Client: The target is a (2Fe-2S)-binding protein from a Planctomycetota bacterium.

Target sequence: MRTPRVVFGDTVVPATPGHDLLALLLSAQADIQYLCMGGSCGTCRVQIRAGRAHLAPMGEAEQALLPDSDGGERLACQALVIGDGDVVVAQE

Starting minibinder: PFEKYKKEFGKYIPNAEELVEEIEKKVEEEGVSPEVVEKIMEKQIEHAQSPEEAEEALNNIINFVPKLPPPN

Predicted starting complex, target first:
Amino acid sequence: MRTPRVVFGDTVVPATPGHDLLALLLSAQADIQYLCMGGSCGTCRVQIRAGRAHLAPMGEAEQALLPDSDGGERLACQALVIGDGDVVVAQE
Amino acid sequence: PFEKYKKEFGKYIPNAEELVEEIEKKVEEEGVSPEVVEKIMEKQIEHAQSPEEAEEALNNIINFVPKLPPPN
């Protein structure tokens, strides 16, 4: 069985369940923008280019910071990986 | 290993040594990469411009370390 992955530019890391995108990408030393690491700011905002269904649903606090998002834009520090598929992440 | 950060954050807050030592303890307890945490600390000191920001940064790191996967 092939292990699902999180892809951010040239960074590829296993989509380990129970970890957020920020934690996984930082563990692989990805050049992702962040500051608060706790979901209180929008600095870690990312675009989910593929596999948004493989992230846990947005919580109320995350939705409040991203009121227009249907899951295609997430806070990387709040977006928990389910681990059942690949997730492709970009940051503008 | 995080001794320089005790000094750098200590410029802003008197309890920096205690907070950095708590980070060191959590890194050891969780078995996460000290190198990853060092890079996070370096980024935070670059952005901290007040005692409040410095303390918030260290507390955010303390709370984030358990979220990191082990290096293996």

Consultant: All structures and effects on binding discussed here are computed, not measured.

Client: The first candidate makes four mutations in the binder: K43E, I61V, F64W and P69N. What happens?

Consultant: K43 rests against target Y34, and I61 grazes target M37. F64 sits among target L22, A23, L26 and M37, while P69 lies against target H19, A23, L24 and S27. The candidate is predicted to bind far worse, with no reliable placement on the target. No single mutation can be blamed, and the starting design remains our reference, the best so far.

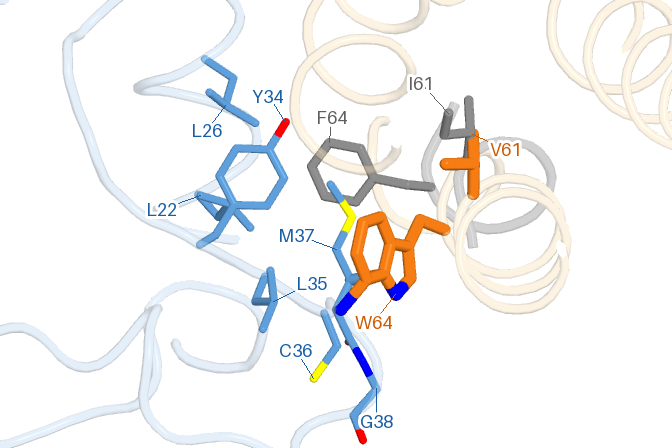
Binder F64W and I61V near target L22, L26, Y34 and M37, with old side chains gray, new ones orange and target residues blue. These views use one predicted model apiece and draw its polar contacts as dashes; the text goes by what most predictions agree on, which may be fewer bonds.

Client: What about F64Y alone, adding a hydroxyl to the helix 4 ring in that nonpolar patch?

Consultant: It is predicted to be tolerated, without improving on the reference. Tyrosine keeps target L22, A23 and M37 and hydrogen-bonds to target D20 and the A23 backbone. It loses target L26, which binder V36 picks up. The new bonds may only repay the cost of taking a hydroxyl out of water.

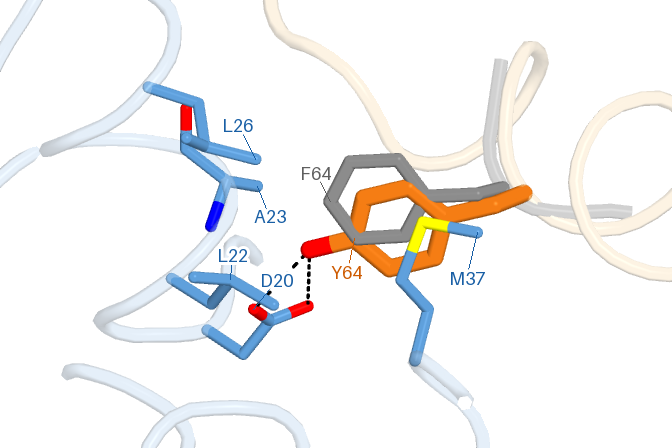
Binder F64Y with target D20, L22, A23, L26 and M37.

Client: And Q49E, at a loop position with no lasting target contact?

Consultant: Predicted binding is about the same, so the reference stands. Glutamate also stays clear of the target, probably leaving its charge little to act on.

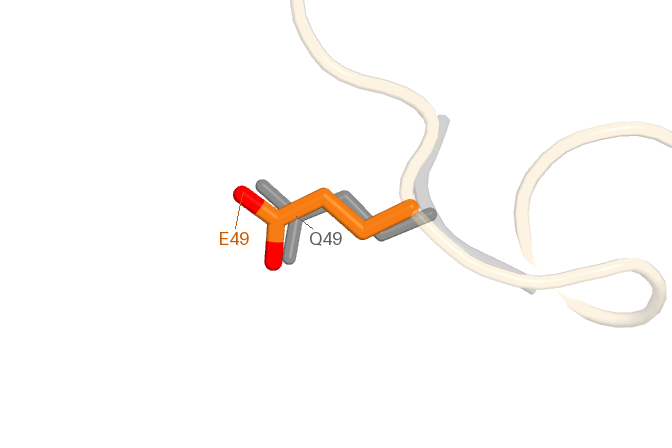
Binder Q49E, with no target residue close enough to draw.

Client: K39, on helix 3, touches target Q29 and hydrogen-bonds to it. What does reversing its charge with K39E do?

Consultant: The reversal is predicted to be tolerated, though it isn't kept. Glutamate makes the same kinds of contact with target Q29. A glutamine amide can both donate and accept hydrogen bonds, which may be why either charge fits.

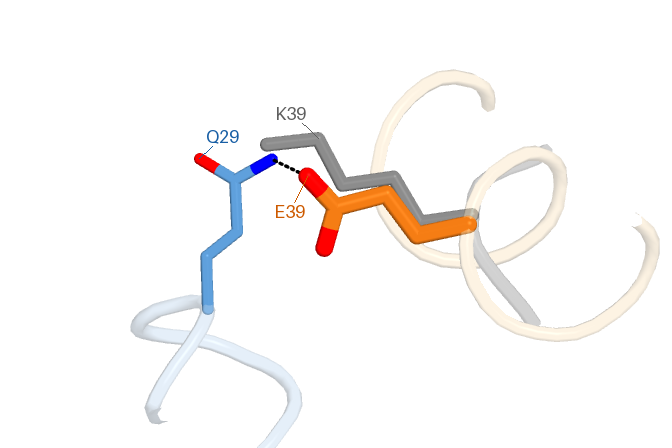
Binder K39E beside target Q29.

Client: One turn along, K43 leans on target Y34. How does K43Y fare?

Consultant: It is predicted to bind about as well as the reference, which stays. The new ring lies against target Y34 and adds a hydrogen bond to its backbone, so an extra bond in a structure need not bring a gain.

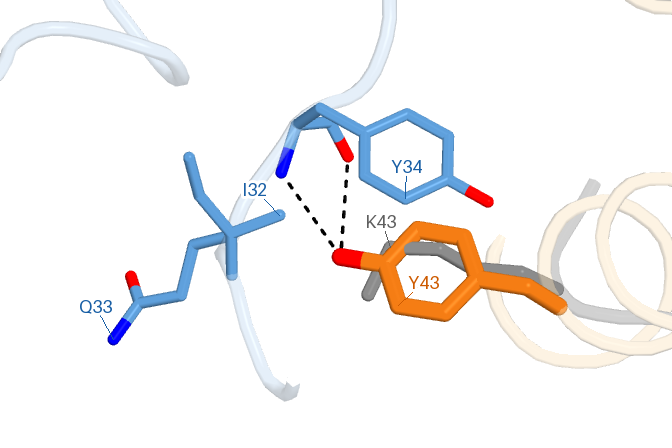
Binder K43Y with target I32, Q33 and Y34.

Client: I61G removes a side chain that only brushes target M37. Does that matter?

Consultant: It is predicted to be very damaging, and no dependable bound arrangement emerges. So faint a contact hardly explains that. Glycine favors helices poorly and leaves a gap where isoleucine was, so it may unsettle helix 4, which presents binder N60 and F64 to the target. I61 stays.

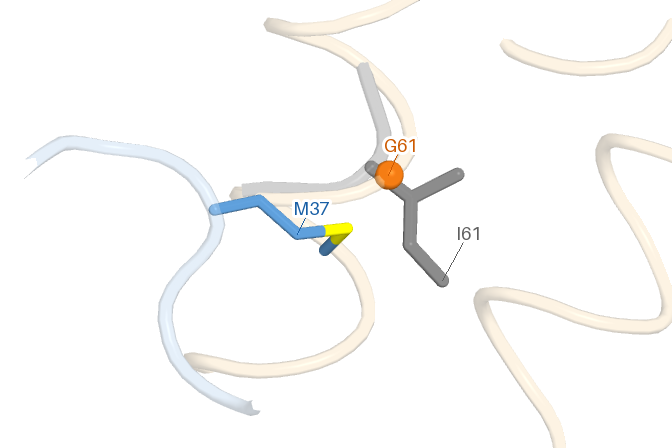
Binder I61G, overlaid on the reference pose, near target M37.

Client: Suppose V36W, K39T and N60I come together.

Consultant: V36 touches target S27, K39 engages target Q29, and N60 hydrogen-bonds to the backbone of target C36. This candidate is predicted to bind much worse and is dropped. Its position on the target is uncertain. Tryptophan may be too bulky, and isoleucine's side chain cannot replace asparagine's hydrogen bond, but the effects can't be separated.

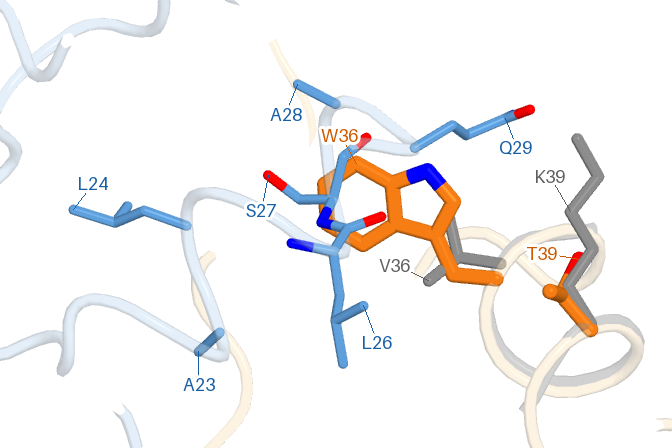
Binder V36W and K39T, laid onto the reference pose, near target L26, S27 and Q29.

Client: What about I40Q, N60V, K67F and P69M?

Consultant: I40 nestles against target L26, Y34 and M37. N60 bonds to the target's C36 backbone, K67 uses its own backbone to bond to target H19, and P69 covers target H19, A23, L24 and S27. The set is predicted to be severely damaging, with no trustworthy pose, so the reference holds. A polar glutamine among nonpolar neighbors is one plausible cause, and losing the N60 amide is another.

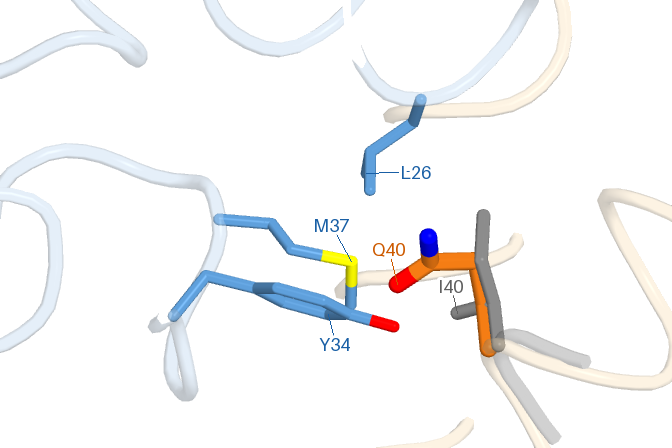
Binder I40Q, superimposed on the reference pose, with target L26, Y34 and M37.

Client: And I40Y, K43T and P69T?

Consultant: I40 and K43 both touch target Y34, while P69 meets the target's helix around A23 and S27. Far worse binding is predicted, and none of these is kept. The complex is too uncertain to read new contacts from. Tyrosine might crowd the space that isoleucine fills, though either threonine could contribute.

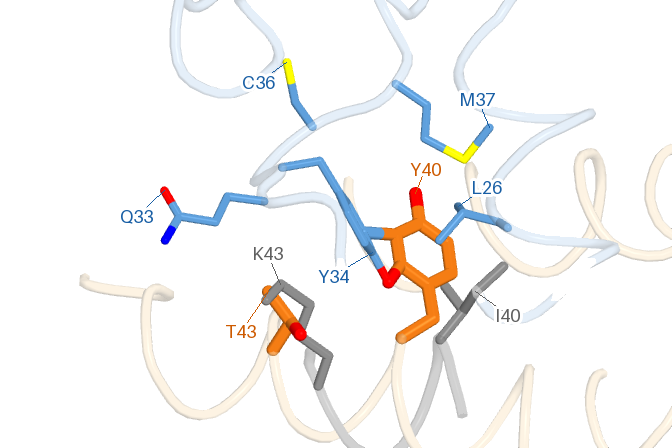
Binder I40Y and K43T near target L26, Y34 and M37.

Client: What if only that loop proline changes, as P69V, over target H19, A23, L24 and S27?

Consultant: Valine is predicted to be tolerated, leaving the reference as it is. It retains target H19, L24 and S27, and its backbone hydrogen-bonds to S27. Neither it nor binder L68 now touches target A23, while binder V36 gains target Q29. A compact nonpolar side chain seems able to stand in for proline.

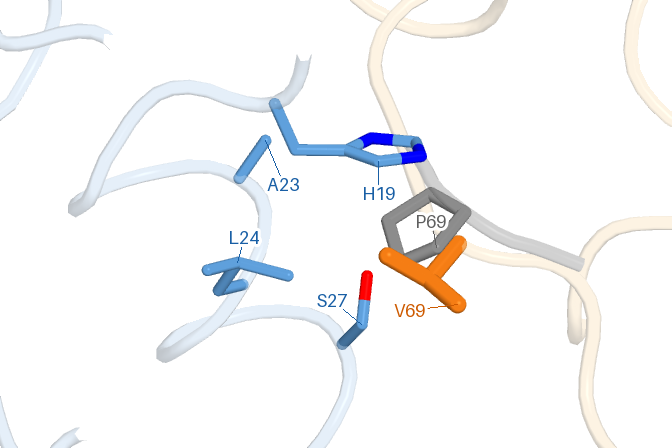
Binder P69V with target H19, A23, L24 and S27.

Client: Back at the lysine lying against target Y34, what does K43H do?

Consultant: This candidate is predicted to bind better and becomes the reference. Histidine sits against target Y34 and hydrogen-bonds to its backbone, while binder I40 loses touch with that tyrosine. K43Y makes the same kinds of contact without a gain, so they alone don't explain it. Perhaps the smaller ring fits more comfortably.

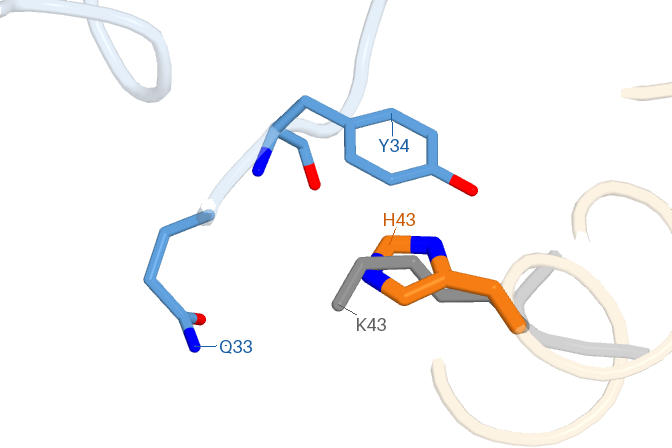
Binder K43H beside target Q33 and Y34.

Client: With H43 in place, how about E35A? That helix 3 glutamate just skims target Q29.

Consultant: The mutation is predicted to be neutral and isn't carried forward. Alanine is similarly marginal to target Q29, suggesting that the glutamate contributes little there.

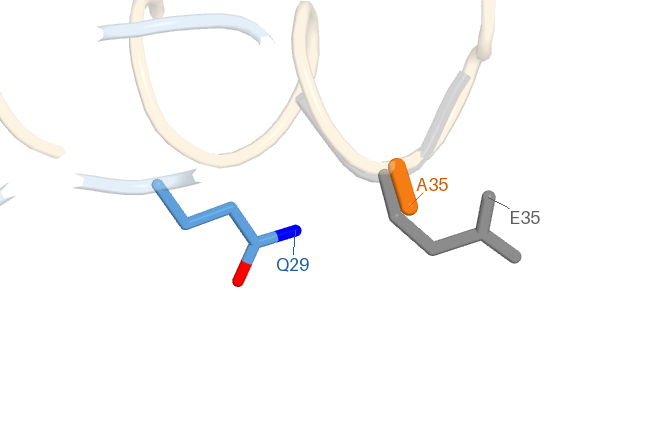
Binder E35A near target Q29.

Client: How do V36R, A57P, I61F and K67E fare together?

Consultant: In this reference, V36 touches target S27, A57 grazes target M37, I61 rests on that methionine, and the K67 backbone bonds to target H19. The candidate is predicted to bind far worse and is set aside, with no convincing bound pose. Proline could disrupt helix 4, and the larger residues at 36 and 61 could crowd their neighbors, but no cause is isolated.

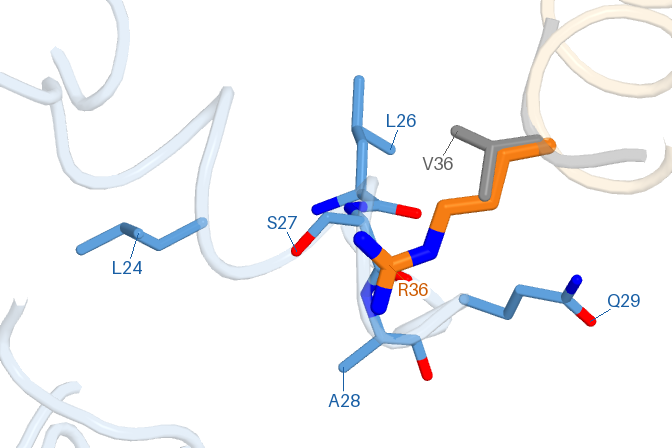
Binder V36R, placed on the reference pose, near target L24, L26, S27 and Q29.

Client: F64M puts a flexible chain where the ring meets target L22, A23, L26 and M37. What follows?

Consultant: It is predicted to be damaging, so F64 stays. Methionine reaches target L22, A23 and M37 but not L26. Tyrosine also gives up that leucine, yet it keeps a ring and adds hydrogen bonds. Methionine probably lacks such compensation.

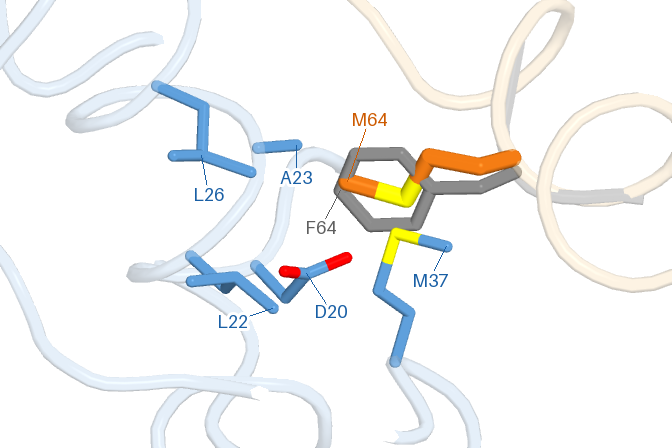
Binder F64M among target D20, L22, A23, L26 and M37.

Client: And P69S, where proline spans target H19, A23, L24 and S27?

Consultant: With serine, the binder is predicted to bind worse, and the reference keeps proline. Only a glancing contact with target H19 survives. Set beside valine, this suggests that serine offers too little nonpolar surface to hold the loop against the target.

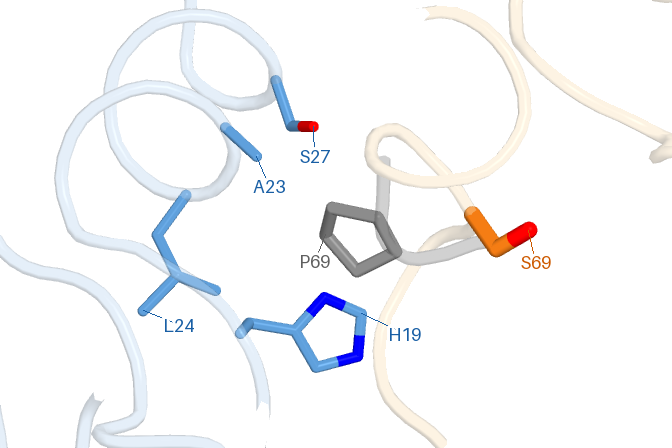
Binder P69S with target H19, A23, L24 and S27.

Client: What about F2P, at the start of helix 1, where phenylalanine has no regular contact with the target?

Consultant: It is predicted to be advantageous and joins K43H in the reference. Proline has no steady contact either, so the interface offers no explanation. Proline is generally well accepted at the start of a helix, but any benefit through the fold is conjecture.

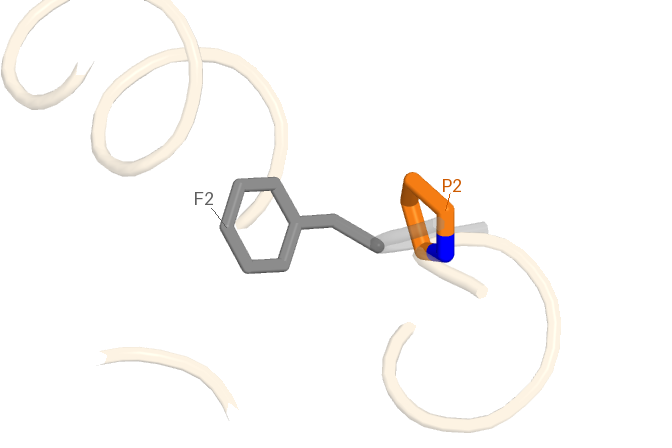
Binder F2P, with no target residue near enough to show.

Client: What happens with N15E, K39R and E55H?

Consultant: K39 now simply rests against target Q29, while N15 in a loop and E55 on helix 4 have no stable target partner. Together the mutations are predicted to be advantageous, and all enter the reference. Arginine keeps the contact with target Q29 and hydrogen-bonds to its backbone, while E15 and H55 remain unengaged. Binder H43 also gains a hydrogen bond to target Y34, and binder Q44 meets target M37. Arginine's reach may help, but it can't be credited separately.

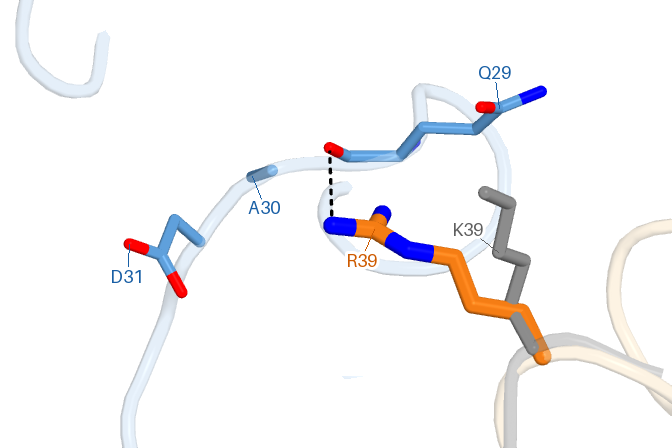
Binder K39R with target Q29, A30 and D31.

Client: And Y5L, A48V, F64Y and P71A?

Consultant: Y5 on helix 1 and the loop residues A48 and P71 lack persistent target contacts, while F64 occupies the target's L22, A23, L26 and M37 patch. This candidate is predicted to bind better and becomes the reference. Y64 trades target L26 for D20, hydrogen-bonding to that aspartate and to the target's A23 backbone. The other new residues stay off the interface. Binder Q44, N60 and P69 lose packing against target M37, C36 and L24, respectively. Since F64Y alone is neutral in the starting design, the gain may depend on its companions or on the mutations already adopted.

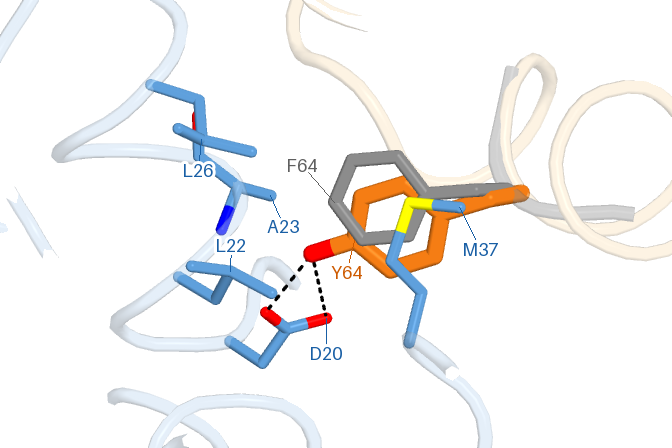
Binder F64Y surrounded by target D20, L22, A23, L26 and M37.

Client: Which design comes out best overall?

Consultant: That latest reference, which is predicted to bind far better than the start and has a confidently modelled interface. It carries F2P, Y5L, N15E, K39R, K43H, A48V, E55H, F64Y and P71A.

Final sequence: PPEKLKKEFGKYIPEAEELVEEIEKKVEEEGVSPEVVERIMEHQIEHVQSPEEAHEALNNIINYVPKLPPAN

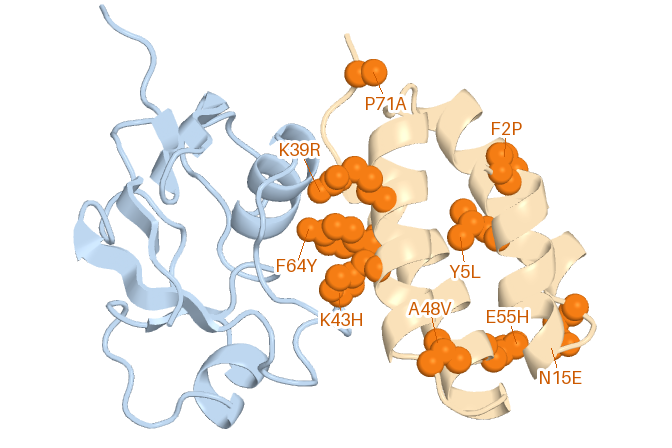
The whole final complex, with the target pale blue, the binder pale orange and side chains that differ from the start as orange spheres.

Client: So what does this target want from a binder?

Consultant: The predictions favor nonpolar cover for target L22, A23, L26 and M37, bordered by hydrogen bonds to the backbone of the target's Y34 to C36 loop. On binder helix 3, I40 supplies that cover, V36 meets target S27, and Q44 and H47 engage target L35. Histidine is the preferred residue tried at 43, against target Y34. Position 39 accepts long polar side chains of either charge beside target Q29.

On helix 4, they favor an aromatic residue at 64, either phenylalanine or a tyrosine that reaches target D20. N60 and the K67 backbone provide bonds to target C36 and H19. In the following loop, position 69 suits proline or valine.

They argue against glycine at binder position 61, methionine at 64 and serine at 69. Bulky residues at 36, replacements for I40 or N60, and proline within helix 4 also deserve caution, though that evidence comes only from combined mutations.